# Sequence edits to a nanobody against a *Paramagnetospirillum marisnigri* peptidase-domain protein

The target was the Peptidase S24/S26A/S26B/S26C domain-containing protein of *Paramagnetospirillum marisnigri*.

Target sequence: MRGSLPVYGVAACHNGHSGFEMNTGEVVDRVTCPPALAAVKGAYGLYAVDDSMEPRYFHGELLYVNPAKPAQAGSFVVIQFRPEHEGGAIRAIVKRLVKRTPTKLTVEQYNPPGTFDVDADEVMSVHRIMNGDELF

Starting nanobody, numbered sequentially along the chain: QVKLEESGGGLVQAGGSLRLSCAASGRTFSILSMGWFRQTPGKERELVAAIKFVDGRTHYADSVKGRFTISRDNAKSTVYLQMNSLKPEDTAVYYCAADVRGETKMYWGPGTQVTVSS

A model of the two together, with the target as the first chain:
């Protein structure tokens, strides 16, 4: 029987930065680990913080994240940014990855609809969000 | 290759009601969710209501909670927006949108005008 999946704490970004802050030292919930994540080191959950990805991800929806699975064009991802300041929280966003080059990531949101470029030098990690079909 | 077709827009007096419909055709079994957005001139489209197909969960913008209801025909990929207690600030073009598995962008309908007079 597989153990529980940790759900990490999130908060609105300080000082008006976009996205949210993750704290992997704060487990705010534990849920049954889906079969697809049972052997994945570092798999985790997040509750969606805002409505920018609606109607794909609703505010408060549990997202299942696989940090080991490669993200490709079209994947939904958690992008973690390199810290700007001392502290335990990592700034992150949830977006659809449109394309990735050595210098930038183009990402999409649905509310309001739009695409944005993210400087690749600012990105610490890109973690794949798993679809329901992939999980169970 | 999903097509969306809105209907039900028009002119209505404040306090009145309208029901918008959005019929999806094509690869409709791949639709994950549908929603309604609205846009007034000079502003960005904003989400009004959305429904997730897998579990029926809904979301509403704060400005329409308690007045608007999104629903889905269980047997079809058709969603409805019941708009009650309409206000002049609800005047906008209303767009149906669908999130489709495997697509790199959301599908949009051509939009339908809703005009609420004082």
């Amino acid at each position: 029987m597989r153990g529980s999946l940790p759900v990490y704490g999130v908060a609105a970004c300080h000082n008006g930065h976009s996205g949210f802050e993750m704290n992997t030292g704060e487990v705010v919930d534990r849920v049954t680990c889906p079969p697809a994540l049972a052997a994945v080191k570092g798999a985790y959950g997040l509750y969606a913080v805002d409505d920018s990805m609606e109607p794909r991800y609703f505010h408060g929806e549990l997202l299942y994240v696989n940090p080991a699975k490669p993200a490709q064009a079209g994947s939904f991802v958690v992008i973690q940014f390199r810290p700007e300041h001392e502290g335990g929280a990592i700034r992150a966003i949830v977006k659809r990855l449109v394309k990735r080059t050595p210098t930038k990531l183009t990402v999409e949101q649905y509310n309001p609809p739009g695409t944005f470029d993210v400087d690749a030098d600012e990105v610490m990690s890109v973690h794949r969000i798993m679809n329901g079909d992939e999980l169970f | 290759q999903v097509k969306l077709e809105e209907s039900g827009g028009g002119l209505v007096q404040a306090g009145g009601s309208l029901r918008l419909s959005c019929a999806a055709s094509g690869r409709t079994f791949s639709i994950l969710s549908m929603g309604w957005f609205r846009q007034t001139p000079g502003k960005e489209r904003e989400l009004v209501a959305a429904i997730k197909f897998v579990d029926g969960r809904t979301h509403y913008a704060d400005s329409v909670k308690g007045r608007f209801t999104i629903s889905r025909d269980n047997a079809k990929s058709t969603v409805y927006l019941q708009m009650n207690s309409l206000k002049p600030e609800d005047t906008a073009v209303y767009y149906c949108a669908a999130d489709v598995r495997g697509e790199t962008k959301m599908y949009w309908g051509p939009g339908t005008q809703v005009t609420v007079s004082s």

All structures and effects of edits described here were computed, not measured.

## Design 1: M106→L

M106→L, in the binder's CDR3, was expected to help greatly and was kept. Both side chains lay against target P55 and Y110, so the contacts did not explain the gain. Leucine, being branched and less flexible, may have fitted this nonpolar surface at a lower entropic cost.

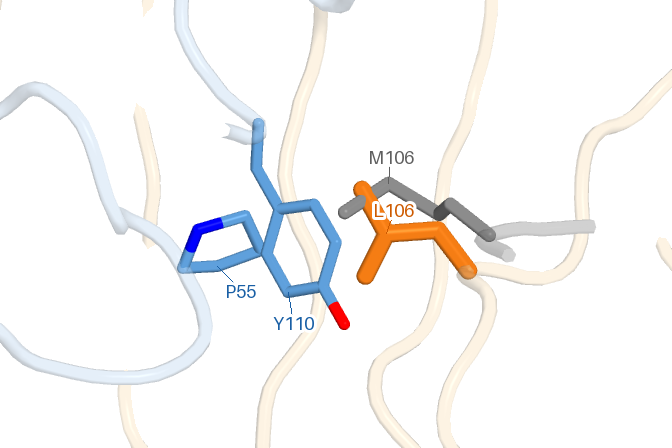
M106→L beside target P55 and Y110, with the old side chain gray, the new one orange and target residues blue. In every panel, a dashed line is a polar contact in that particular model; the description keeps to bonds found in a majority of the models.

## Design 2: K105→R

Swapping CDR3 K105→R was expected to make little difference and was set aside. Lysine formed a salt bridge with target E108 but sat near the like charge of target R96. Arginine only grazed target Y110, so losing an attraction may have been offset by escaping a repulsion.

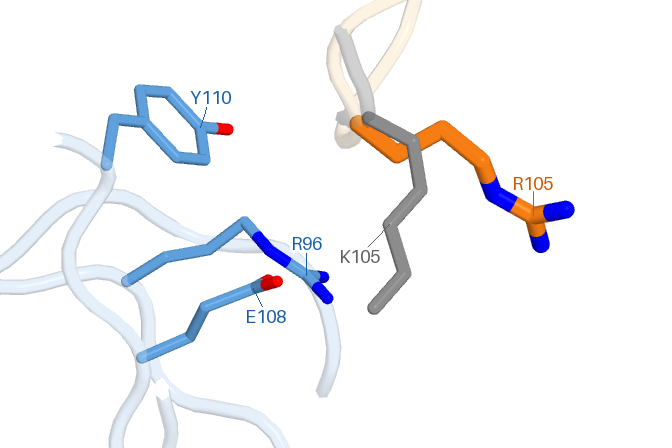
K105→R with target R96, E108 and Y110.

## Design 3: S33→F + K52→R + T104→V

Together, S33→F + K52→R + T104→V were expected to help, and all were carried forward. In CDR1, serine's hydrogen bond to the target P55 backbone gave way to a phenyl ring resting against target P55, R56 and Y110. In CDR2, arginine retained lysine's contact with target F58 and salt bridge with E61. It added a hydrogen bond to the target R56 backbone, despite lying near that residue's positive charge. In CDR3, threonine had touched target G74 and R96 and made backbone hydrogen bonds to R96 and Y110, whereas valine sat against A73 and G74.

The pose shifted, and target R96 gained a salt bridge with binder D99 and a backbone hydrogen bond with binder V100. Some framework contacts were lost. No single edit could be credited.

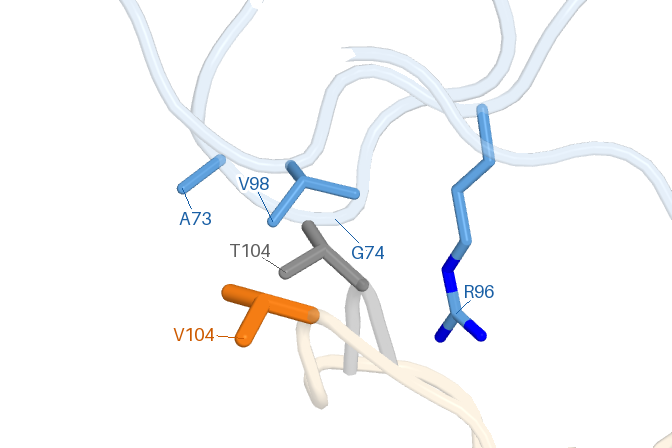
T104→V with target A73, G74, R96 and V98, the old binder overlaid on the new pose.

## Design 4: F33→L

Relative to the best design so far, F33→L in CDR1 was expected to hurt badly and was dropped. Phenylalanine had spanned target P55, R56 and Y110; with leucine, the binder could not be placed reliably. Hydrophobicity alone seemed insufficient, perhaps because this surface needed a broad, flat ring.

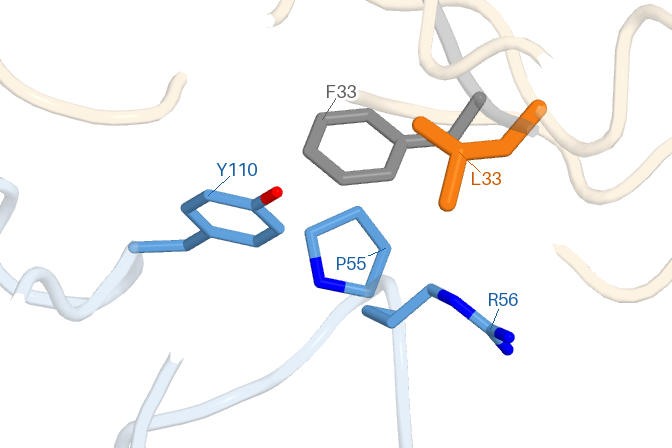
F33→L with target P55, R56 and Y110.

## Design 5: D99→W + E103→T + V104→E

The CDR3 combination D99→W + E103→T + V104→E was expected to hurt severely and was discarded. Tryptophan leaned on target F76, R96 and Y110 but gave up aspartate's salt bridge with R96. Threonine made no stable contact, and the backbone hydrogen bonds from binder positions 100 and 103 to target R96 disappeared. E104 made one of its own and still touched target G74, but no longer A73. Poorer pairing with target R96 was a plausible cause.

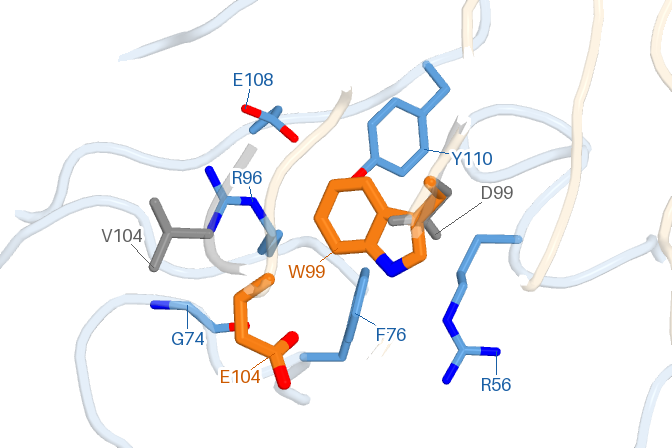
V104→E + D99→W with target G74, F76, R96 and Y110, the old binder overlaid on the new pose.

## Design 6: K105→R

Applied to the current best design, K105→R was expected neither to help nor to hurt, and lysine stayed. In this pose, either CDR3 side chain rested on target V98, presumably through its aliphatic stem.

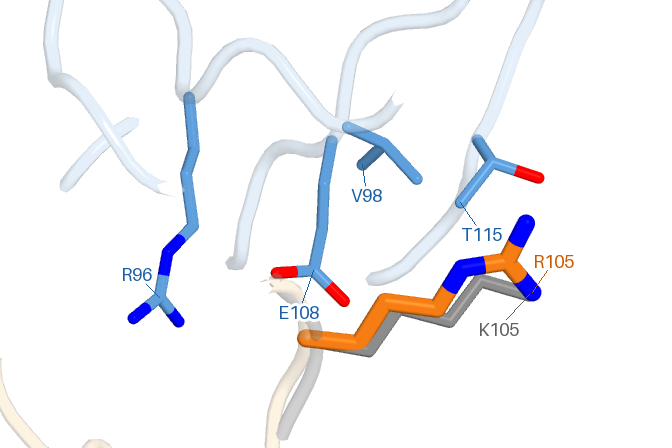
K105→R with target R96, V98, E108 and T115.

## Design 7: T58→W

No real change was expected from T58→W in CDR2, and it was not retained. Threonine only brushed target F58, and the much larger indole did no more.

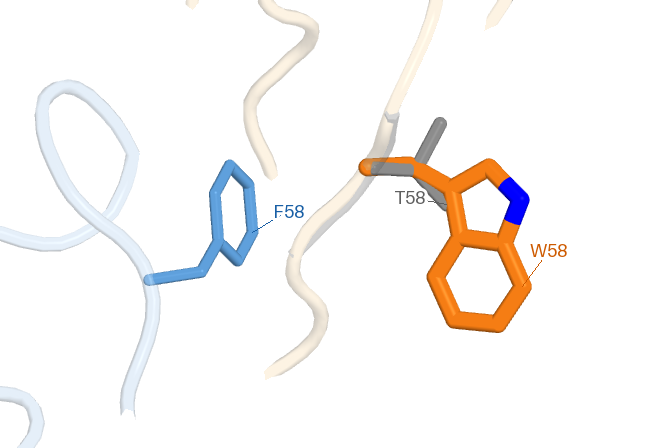
T58→W beside target F58.

## Design 8: L32→I + F33→T + V104→G

L32→I + F33→T + V104→G was expected to hurt greatly and was rejected. CDR1 position 32 skimmed target R56 before and after. T33 reached target P55 but not R56 or Y110, and in CDR3, G104 left target A73 and G74. The pose moved, breaking the salt bridge from binder D99 to target R96 and the hydrogen bond from binder R52 to the target R56 backbone. Shrinking two nonpolar side chains probably removed support that new framework contacts could not replace.

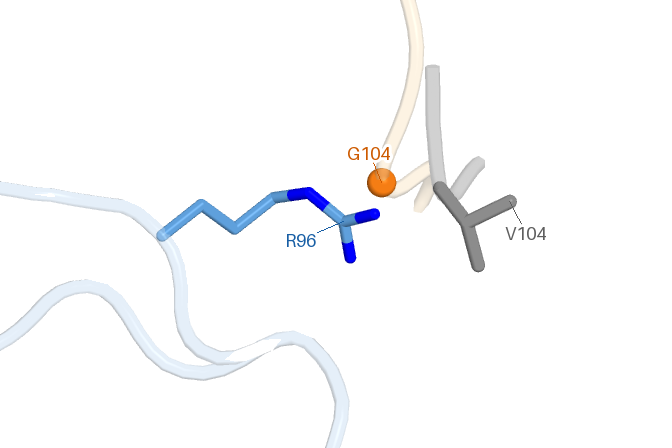
V104→G near target R96, the old binder overlaid on the new pose.

## Design 9: V104→I

The expected effect of V104→I in CDR3 was neutral, so valine remained. Isoleucine kept the contact with target A73, traded G74 for V98 and made a backbone hydrogen bond to target R96. The site apparently accepted an extra carbon without rewarding it.

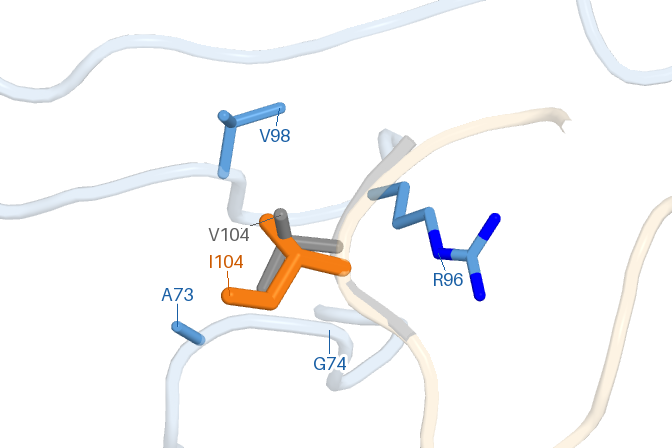
V104→I with target A73, G74, R96 and V98.

## Design 10: R101→P + K105→Q

The CDR3 pair R101→P + K105→Q was expected to help and became part of the best design so far. Proline gave up arginine's salt bridge with target D133 and made no lasting contact, while glutamine touched target V98 as lysine had. A backbone hydrogen bond to target R96 passed from binder V100 to V104. Proline may have stiffened the loop, or less positive charge may have eased the approach to target R96, but the edits were not tested separately.

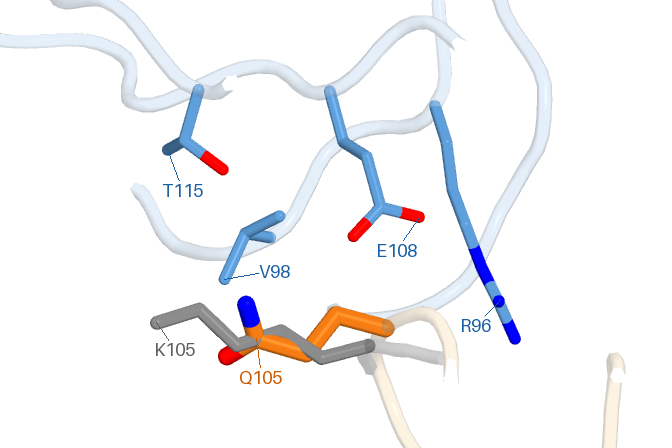
K105→Q with target R96, V98, E108 and T115.

## Design 11: T58→I

T58→I was expected to leave matters much as they were and was not adopted. Like threonine and tryptophan, isoleucine made only glancing contact with target F58, suggesting that this CDR2 position was peripheral.

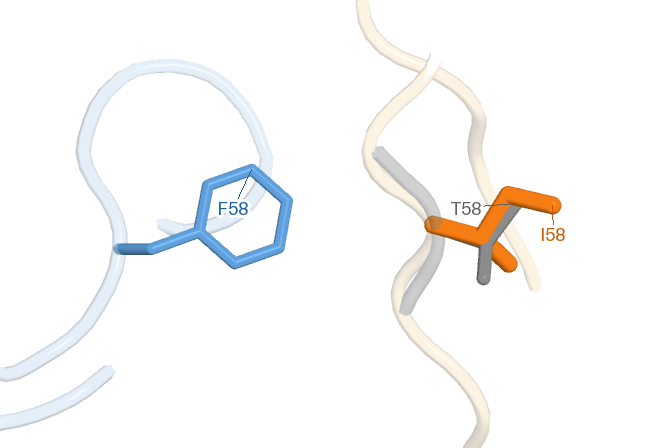
T58→I beside target F58.

## Design 12: T58→M + H59→K + Q105→H

Combined, T58→M + H59→K + Q105→H were expected to hurt, and none was kept. In CDR2, M58 remained marginal. H59 had touched and hydrogen-bonded to target E54, whereas lysine formed salt bridges with target D51 and E54 and reached F58. In CDR3, H105 stayed on target V98 and added a hydrogen bond to E108, while the backbone hydrogen bond to target R96 reverted from binder V104 to V100. These contacts looked favorable and did not account for the decline.

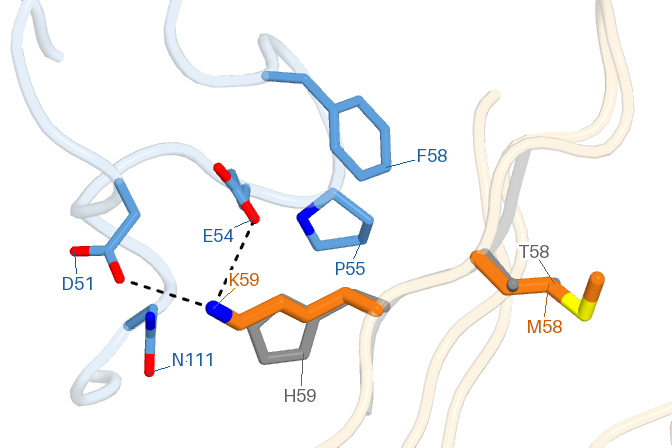
H59→K + T58→M with target D51, E54 and F58.

## Design 13: F33→L + R57→Y + D99→I

F33→L + R57→Y + D99→I was expected to hurt heavily and was abandoned. The edits removed the CDR1 ring from target P55, R56 and Y110, replaced a CDR2 arginine lying against target F58, and eliminated the CDR3 salt bridge with target R96. No dependable pose emerged. F33→L had done the same alone, so the other edits could not be judged.

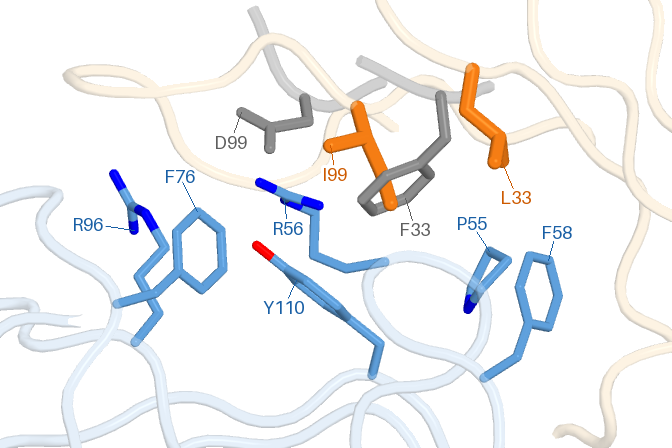
D99→I + F33→L with target P55, R56, R96 and Y110.

## Design 14: F33→T + V104→G + Q105→K

With F33→T + V104→G + Q105→K, the edits were expected to hurt greatly and were left out. T33 touched target P55 and F58 but lost R56 and Y110. G104 made backbone hydrogen bonds to target R96 and Y110 but no longer covered A73 and G74, and K105 left target V98. The pose shifted, and binder D99 and E103 lost their links to target R96. The resemblance to design 8 pointed to the shared edits at positions 33 and 104.

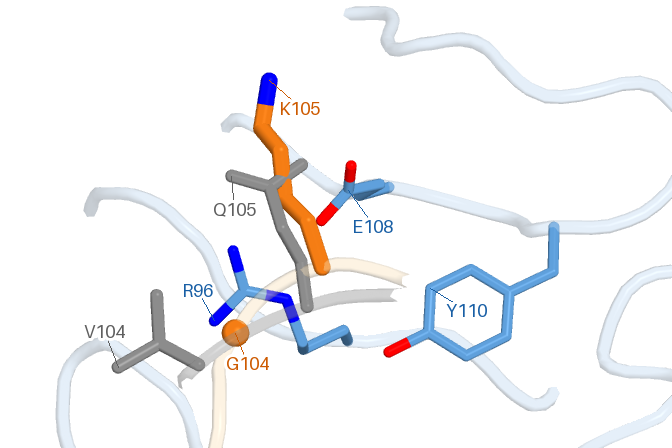
V104→G + Q105→K with target R96, E108 and Y110, the old binder overlaid on the new pose.

## Design 15: F33→Y + Q105→R

F33→Y + Q105→R was expected to hurt sharply and was not carried forward. Binder F33 had covered target P55, R56 and Y110, and Q105 had touched target V98, but the new pose was too uncertain to interpret. Because arginine at 105 had been tolerated in earlier backgrounds, tyrosine was the likelier cause; its hydroxyl may not have fitted.

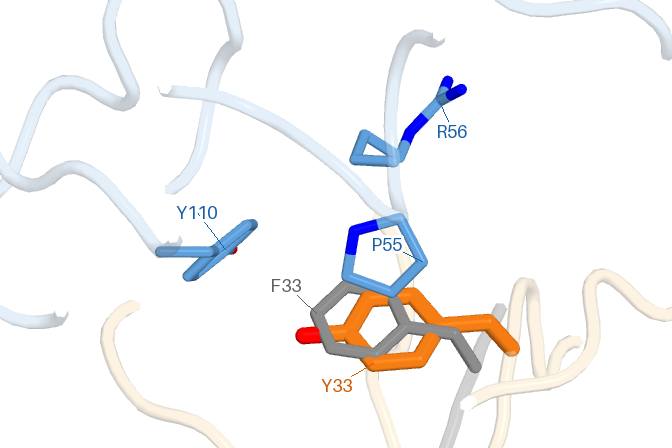
F33→Y with target P55, R56 and Y110.

## The best design overall

Design 10 was the best, carrying S33→F + K52→R + R101→P + T104→V + K105→Q + M106→L. It had a confidently modelled interface and was predicted to improve greatly on the start.

Final nanobody: QVKLEESGGGLVQAGGSLRLSCAASGRTFSILFMGWFRQTPGKERELVAAIRFVDGRTHYADSVKGRFTISRDNAKSTVYLQMNSLKPEDTAVYYCAADVPGEVQLYWGPGTQVTVSS

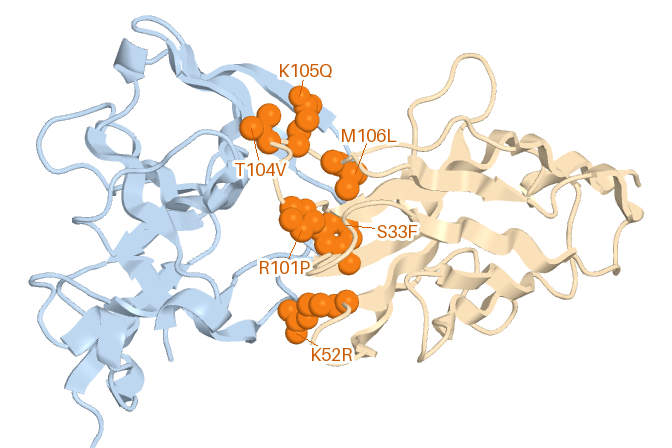
The final complex, with the target pale blue, the binder pale orange and side chains that differ from the start as orange spheres.

## What the predictions favored

The predictions favored nonpolar cover for target P55, R56 and Y110, with phenylalanine at binder position 33 and leucine at 106, beside Y110. They also favored designs in which binder D99 and the CDR3 backbone engaged target R96, with valine or isoleucine at 104 against target A73. Binder R52 paired with target E61 and H59 with target E54, although neither was tested alone. Binder position 58 tolerated varied side chains, and 101 needed no salt bridge.

The changes to avoid were leucine at binder position 33 and, on evidence from combined edits only, threonine or tyrosine at 33, glycine or glutamate at 104, and loss of the acid at 99.